Student: The target is a restriction endonuclease from Psychrobacter sp. YGAH215, with this sequence: MHKWSDIKILQSYRAIKPWCQLILEKLNPNFQKGEHRGIALLFPMEILFEKYVANCLRRDIKAPWQLTTQASSKYMANDQKGLNSCFQLKPDLLISKERKNHHILDTKWKLISSNENNFSIEQDDIYQLFAYGHKYLNGCGDMMLIYPKHHQFEIPLECFYLAEELRLWAIPFCIETGRMVTSEWVERFPSLS

The starting minibinder is: EKEEKKLIEKFLDAFGEKVEETKNKKEAKEKLKELRKALKEKGSLNEIIKMALIFFYEFFLEK

This is the structural model for those sequences.
Amino acid sequence: MHKWSDIKILQSYRAIKPWCQLILEKLNPNFQKGEHRGIALLFPMEILFEKYVANCLRRDIKAPWQLTTQASSKYMANDQKGLNSCFQLKPDLLISKERKNHHILDTKWKLISSNENNFSIEQDDIYQLFAYGHKYLNGCGDMMLIYPKHHQFEIPLECFYLAEELRLWAIPFCIETGRMVTSEWVERFPSLS
Amino acid sequence: EKEEKKLIEKFLDAFGEKVEETKNKKEAKEKLKELRKALKEKGSLNEIIKMALIFFYEFFLEK
Repeated sequence: MHKWSDIKILQSYRAIKPWCQLILEKLNPNFQKGEHRGIALLFPMEILFEKYVANCLRRDIKAPWQLTTQASSKYMANDQKGLNSCFQLKPDLLISKERKNHHILDTKWKLISSNENNFSIEQDDIYQLFAYGHKYLNGCGDMMLIYPKHHQFEIPLECFYLAEELRLWAIPFCIETGRMVTSEWVERFPSLS
Repeated sequence: EKEEKKLIEKFLDAFGEKVEETKNKKEAKEKLKELRKALKEKGSLNEIIKMALIFFYEFFLEK
């Protein structure tokens, strides 16, 4: 079985493999498989990462820009009679200026790789951001998926187009500095500098 | 805030039960002690979260 030790993303797991087995065995008695990607589900590290990114951005964002965490005002649909909204959309982070939404940011506690097919970005994350872009940004604007910086993902990817005017960026976040890696972004996204 | 502290406490408890089995057990014990101390002393919650994320990365994602 090569899955744990042979995948470049997973090579960084070698030092923690015994911890992963211990934690998974303690919390999931069906852990007999060689699949270790579930460790993040046993520890709510996704919530901690989301909180850390939000706190770091809140520290750095400046007027007139505003950061909203856990925005919850938009929905996918209305019910059959149009009286109530249904299927609520909750992006992790929303950046706005003068009551206009400019950016959706979502954090993911996963390692992606610039060397893999679709960069190891999961399709469900794209579906989620597609819905956010259309409902919060009216189908036009820039959105960011934020992943931890690591040796296979050290600089931002070129954007993906989810629609003609709707762009998605994959951004490394350096945990040590508490900053997104934003090479030449100052002029394009002044809210993130 | 209270939820984040509980999550960190669960992480520390799970790690503390089997720290003797890691190759870097001396370093892991030291880091656990630092995290528990930071959690007790009501330091910046963001710094405590940072420490936990780095610890997870170092011991779960390090080669």

Tutor: All structures and binding effects here are model predictions, so experiments might show something different.

Student: The first step is Phe15Ser/Phe60His, at two binder positions with no steady target contact. Is it true that binding would be unaffected?

Tutor: No, predicted binding drops sharply, and the binder has no reliable placement. Interface contacts don't explain this, though the phenylalanines may support the binder's own fold.

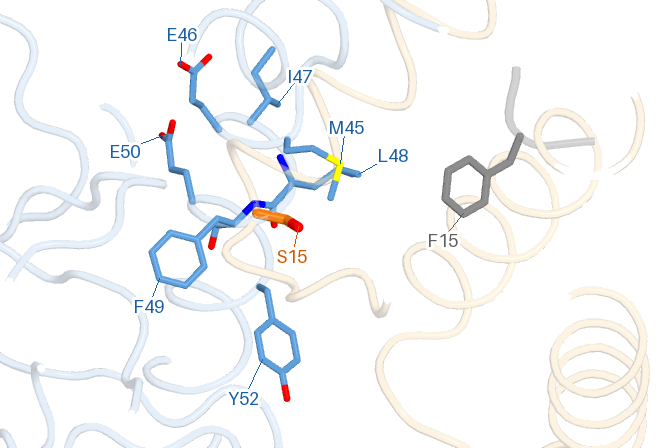
Phe15Ser is overlaid on the parent pose near target Met45 and Leu48, with the old side chain gray, the new one orange and target residues blue. Each close-up shows one of several predicted models, with close polar atoms joined by dashes; the text counts only contacts that most of the models share.

Student: Binder Val19, Glu58 and Phe59 also lack steady contacts. If Val19Ala/Glu58Pro/Phe59Lys were adopted, would it be worth keeping?

Tutor: No, predicted binding declines, and the pose is uncertain. Proline could disrupt the third helix, but its effect isn't isolated.

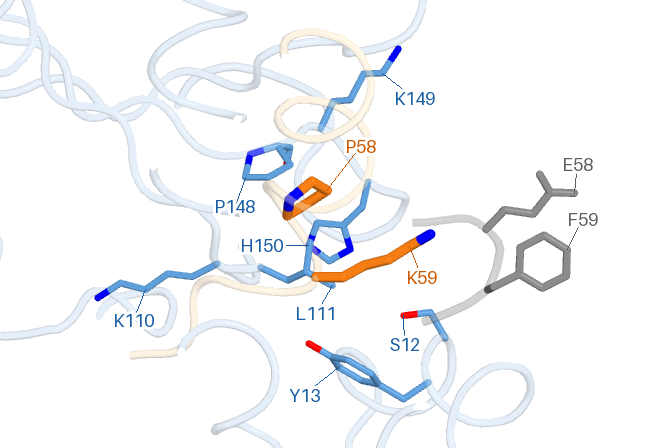
Glu58Pro and Phe59Lys are overlaid on the parent pose near target Leu111 and His150.

Student: Binder Glu4, in the first helix, forms a salt bridge with target Lys51. Is Glu4Gln/Phe15Tyr/Phe60Ala harmful or helpful?

Tutor: Very harmful, apparently, with no dependable pose predicted. Glutamine lacks the charge for that bridge, but both phenylalanines change again too, so the cause is unclear.

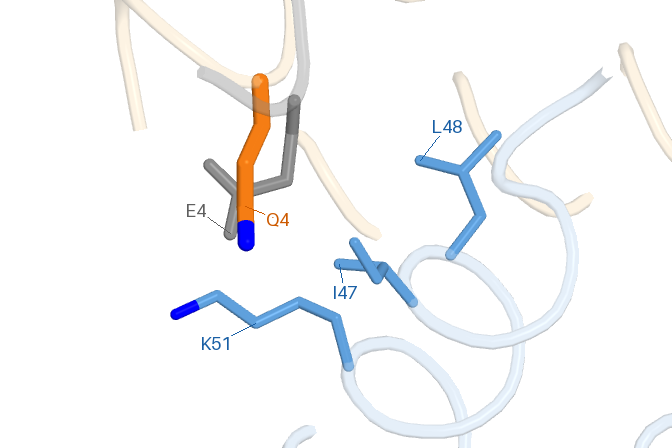
Glu4Gln is overlaid on the parent pose near target Lys51.

Student: Binder Leu53, in the third helix, nestles among target Met45, Leu48, Phe49, Tyr52, Trp109 and Ile175, while Glu17 has no steady partner. Would Glu17Pro/Leu53Glu leave binding unaffected?

Tutor: No, modelled binding falls steeply, without a credible pose. Burying a charge in that greasy pocket is probably costly, and proline may also break the first helix.

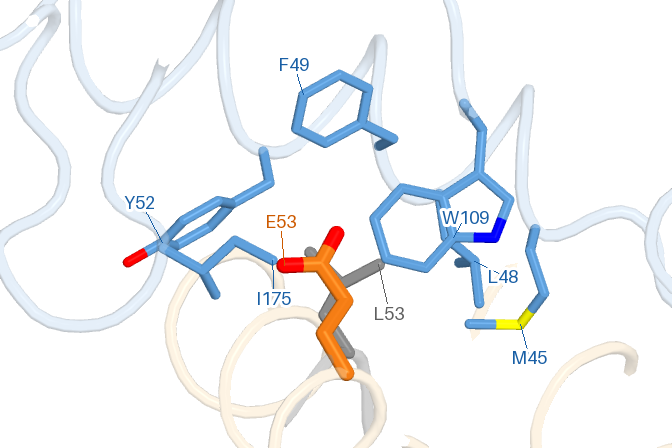
Leu53Glu is overlaid on the parent pose among target Phe49, Tyr52 and Trp109.

Student: Would Phe15Leu/Leu53Thr, changing the noncontacting phenylalanine and that same pocket leucine, be worth keeping?

Tutor: No, predicted binding declines greatly, and the placement is unresolved. Threonine is uncharged but shorter and more polar than leucine, so it may fill the pocket poorly. Losing Phe15 could contribute.

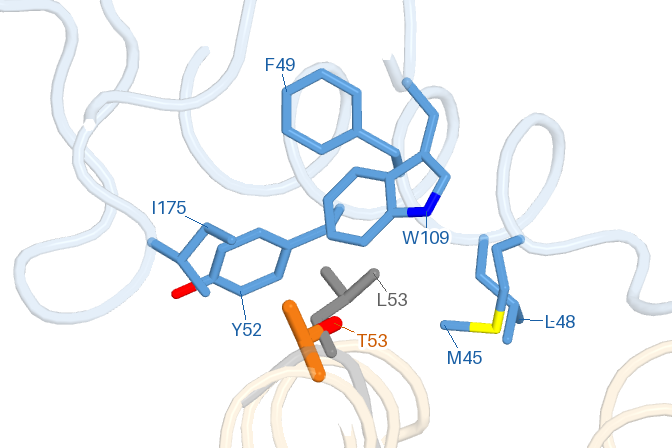
Leu53Thr is overlaid on the parent pose among target Leu48, Phe49 and Ile175.

Student: Binder Leu7 rests against target Ile47, and Glu58 has no steady partner. Is Leu7Ile/Glu58Leu harmful or helpful?

Tutor: Harmful, apparently, and the predicted pose is unreliable. Isoleucine changes the shape at a contact and leucine removes a charge, but neither clearly explains the loss.

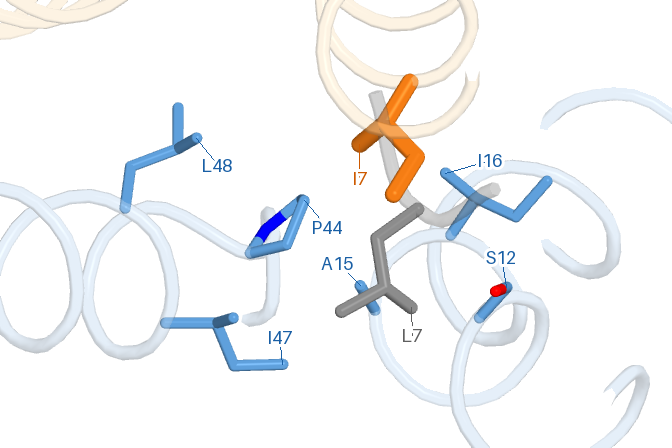
Leu7Ile is shown near target Pro44, Ile47 and Leu48.

Student: Ala28Ile/Leu53Arg changes a noncontacting alanine in the binder's second helix, plus the pocket leucine. Is binding unaffected?

Tutor: No, it is predicted to drop heavily, again with no trustworthy pose. Negative, small polar and positive replacements for Leu53 all fare badly, suggesting a need for hydrophobic bulk, although each comes with another substitution.

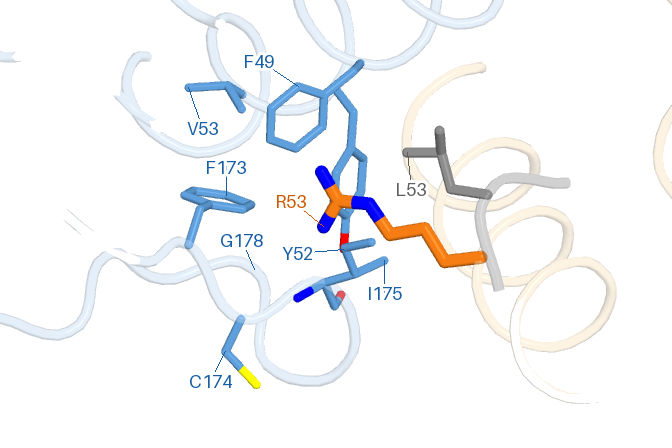
Leu53Arg is overlaid on the parent pose near target Phe49, Tyr52 and Ile175.

Student: Binder Phe56 lies against target Met45 and Trp109, and Leu61, in the closing loop, against target Leu111. Would Phe56His/Leu61Ala be worth adopting?

Tutor: Yes, predicted binding improves, making this the parent sequence. His56 keeps both neighbors, adds target Leu41 and hydrogen-bonds to Trp109, so a ring with polar atoms may suit this spot. Ala61 only grazes Leu111, and the binder shifts, separating its Ile8 from target Leu48. Neither substitution can take sole credit.

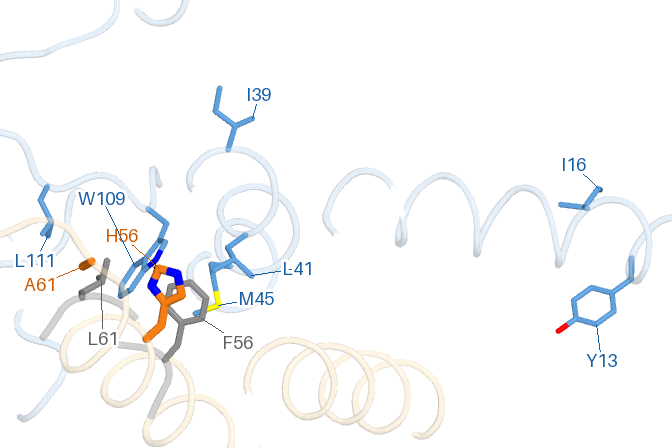
Phe56His and Leu61Ala are shown with target Leu41, Met45, Trp109 and Leu111.

Student: Binder Leu7 touches target Ile47, while Asn46, in the third helix, contacts target Tyr52 and hydrogen-bonds to Asn55. Is Leu7Val/Asn46Met harmful or helpful?

Tutor: Helpful, apparently, in the predictions, so both carry forward. Met46 gives up the hydrogen bond but lies along target Lys51, Tyr52 and Asn55, and its longer reach may compensate. The pose moves: Val7 brushes target Ile23, while binder Lys18 leaves target Leu41 and binder Ile49 leaves target Tyr52.

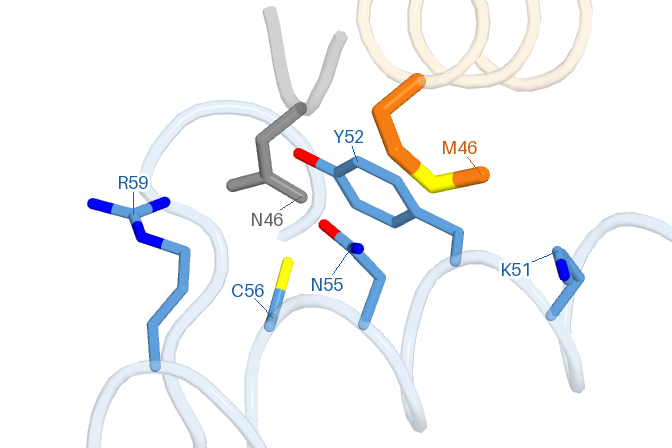
Asn46Met is shown beside target Lys51, Tyr52 and Asn55.

Student: Binder Phe15 now touches target Met45, and Ile49 touches target Leu48. Binder Lys50 contacts target Tyr52, Ile175 and Glu176, hydrogen-bonding to the Glu176 backbone. Would Phe15Tyr/Ile49Val/Lys50Glu leave binding unaffected?

Tutor: No, computed binding plunges, and no convincing pose emerges. Glu50 might be repelled by Glu176, valine offers less packing surface, and tyrosine adds a hydroxyl near a hydrophobic contact. Any of these could matter.

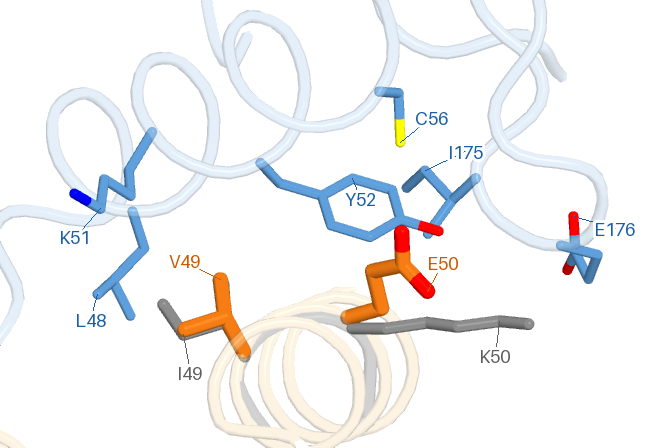
Ile49Val and Lys50Glu are overlaid on the parent pose near target Leu48, Tyr52 and Glu176.

Student: Binder Glu1 has no steady contact, and Ala52, in the third helix, just reaches target Met45. Would Glu1Ser/Ala52Ile be worth keeping?

Tutor: Yes, modelled binding improves, and this becomes the parent sequence. With a shift in pose, Ile52 packs against target Met45 and Leu48, plausibly filling hydrophobic space that alanine leaves empty. Ser1 still has no steady partner, so Ile52 is the likelier contributor, though it isn't tested alone.

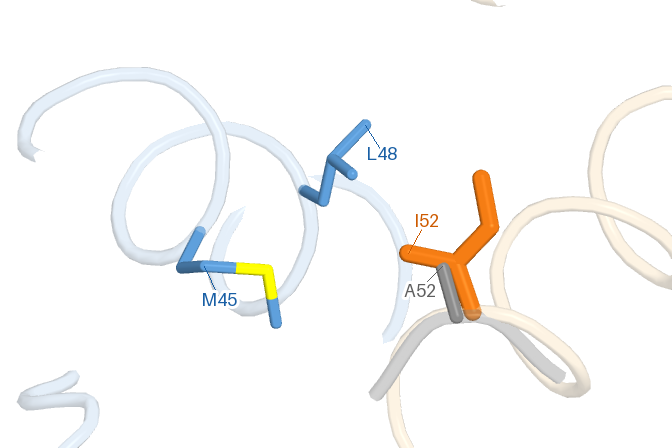
Ala52Ile is shown with target Met45 and Leu48.

Student: In the binder's first helix, Ala14 skims target Leu41 and Glu21 has no steady contact. Is Ala14Glu/Glu21Gly harmful or helpful?

Tutor: Very harmful, apparently. The predicted pose shifts, and neither new residue holds a contact. Glutamate may be unwelcome beside the leucine, and glycine may loosen the helix.

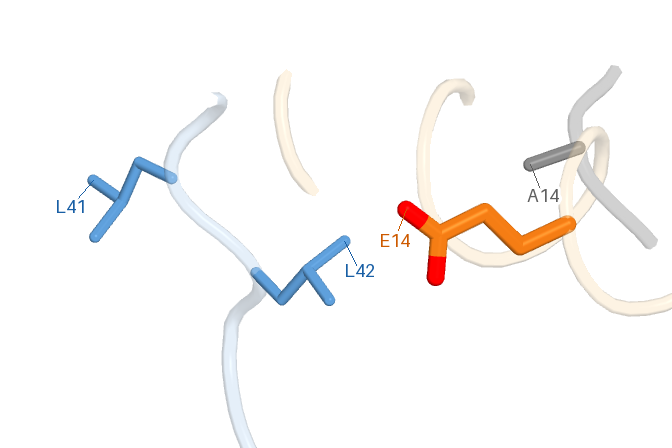
Ala14Glu is shown near target Leu41 and Leu42.

Student: Binder Met46 lies along target Lys51, Tyr52 and Asn55, and Ile52 against target Met45 and Leu48. Is it true that Met46Ser/Ile52Trp would leave binding unaffected?

Tutor: No, predicted binding drops greatly, leaving the pose in doubt. Serine may be too short to cover its patch, and tryptophan too large for the space isoleucine fills.

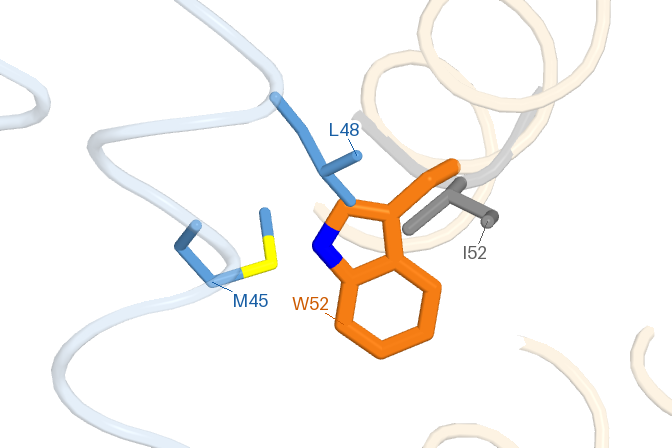
Ile52Trp is overlaid on the parent pose against target Met45 and Leu48.

Student: Binder Phe11, in the first helix, contacts target Pro44, Met45 and Leu48. Met46 still lies by target Lys51, Tyr52 and Asn55, and Lys50 by target Tyr52, Ile175 and Glu176. Would Phe11Ile/Met46His/Lys50Gln be worth adopting?

Tutor: Yes, predicted binding improves, and all three join the parent sequence. Ile11 sits against target Ile23 and Pro44, and His46 against target Tyr52, Asn55 and Arg59. Gln50 hydrogen-bonds to Tyr52 and the backbone of Ile175 and Glu176. Binder Val7 also settles onto target Ile23, and Ile49 regains Tyr52. Glutamine's amide both donates and accepts hydrogen bonds, which may suit this polar edge, but the gain belongs to the set.

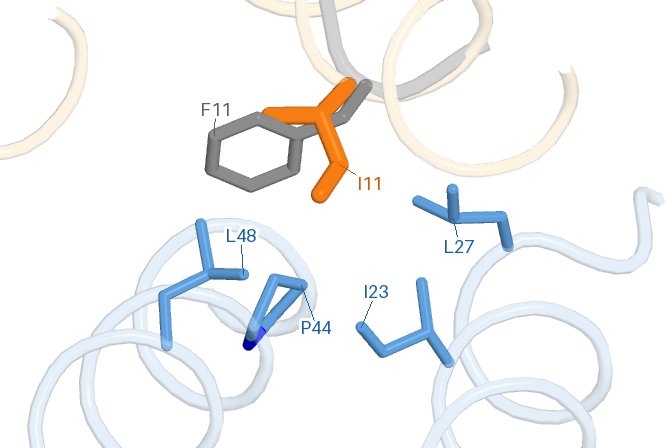
Phe11Ile is shown near target Ile23 and Pro44, with the old binder laid onto the new pose.

Student: Binder Lys10 touches target Leu24, while Thr22, in a loop, has no steady partner. Is Lys10Leu/Thr22Leu harmful or helpful?

Tutor: Neither, apparently: predicted binding barely changes, so the parent sequence stays. Leu10 meets target Lys3 instead, Leu22 finds no steady contact, and binder Phe15 loses target Met45. The added hydrophobicity seems merely to exchange contacts.

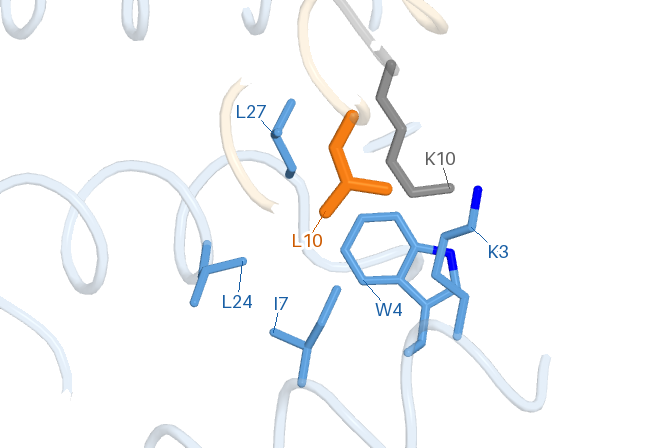
Lys10Leu is shown near target Lys3 and Leu24.

Student: Binder Lys18 is back against target Leu41, and Glu21 remains without a steady partner. Would Lys18Glu/Glu21Gly leave binding unaffected?

Tutor: No, modelled binding drops. Glu18 keeps Leu41, adds target Arg37 and hydrogen-bonds to the target's Gly38 backbone, while Gly21 grazes Arg37. However, binder Val7 loses target Cys20 and Leu24, and binder Lys10 loses Leu24. Those losses may outweigh the gains, and glycine may again weaken the helix.

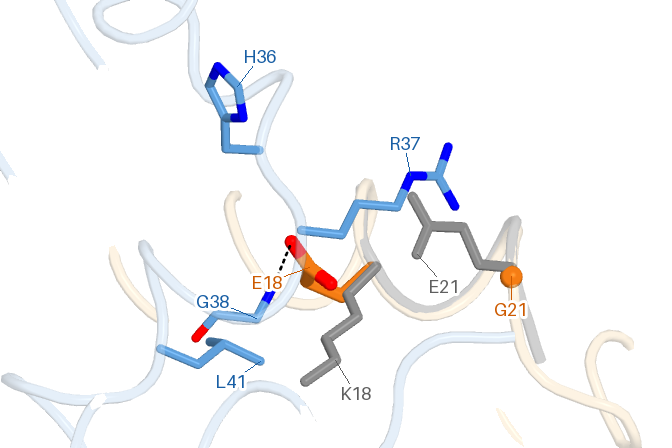
Lys18Glu and Glu21Gly are shown near target Arg37, Gly38 and Leu41, with the old binder laid onto the new pose.

Student: Which design is best overall?

Tutor: The parent sequence carrying Glu1Ser/Leu7Val/Phe11Ile/Asn46His/Lys50Gln/Ala52Ile/Phe56His/Leu61Ala has a confidently modelled interface and far better predicted binding than the start. Its sequence is: SKEEKKVIEKILDAFGEKVEETKNKKEAKEKLKELRKALKEKGSLHEIIQMILIFHYEFFAEK

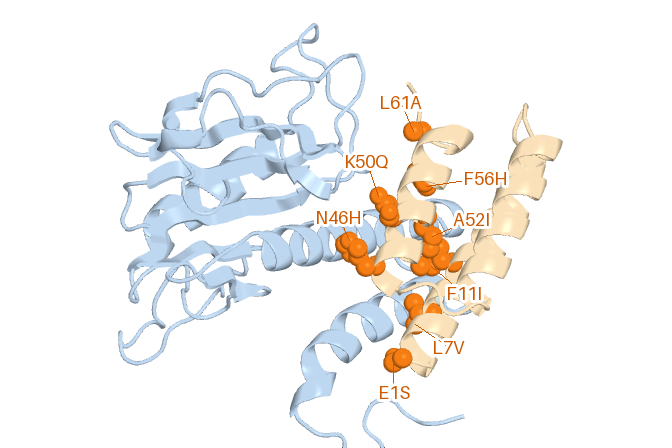
The final complex shows the target in pale blue, the binder in pale orange and the side chains that differ from the start as orange spheres.

Student: What does this target want from a binder?

Tutor: The predictions favor a hydrophobic center on the binder's third helix. Leu53 fills the pocket of target Leu48, Phe49, Tyr52, Trp109 and Ile175, flanked by the medium-sized aliphatic side chains of Ile49, Ile52 and Ile54. Around it they favor side chains with polar groups: His46 by target Asn55 and Arg59, Gln50 bonding to target Tyr52 and the backbone of Ile175 and Glu176, His56 bonding to target Trp109, and Tyr57 by target Leu111 and His150.

On the first helix, they favor compact hydrophobic Val7 and Ile11 around target Ile23, with Ala14 and Phe15 against target Leu41.

They disfavor charged or polar residues at binder position 53, replacing Phe15, glutamate at 14 or 50, serine at 46, tryptophan at 52, and proline or glycine within helices. Each of these appears only alongside other substitutions, so the individual warnings are inferences.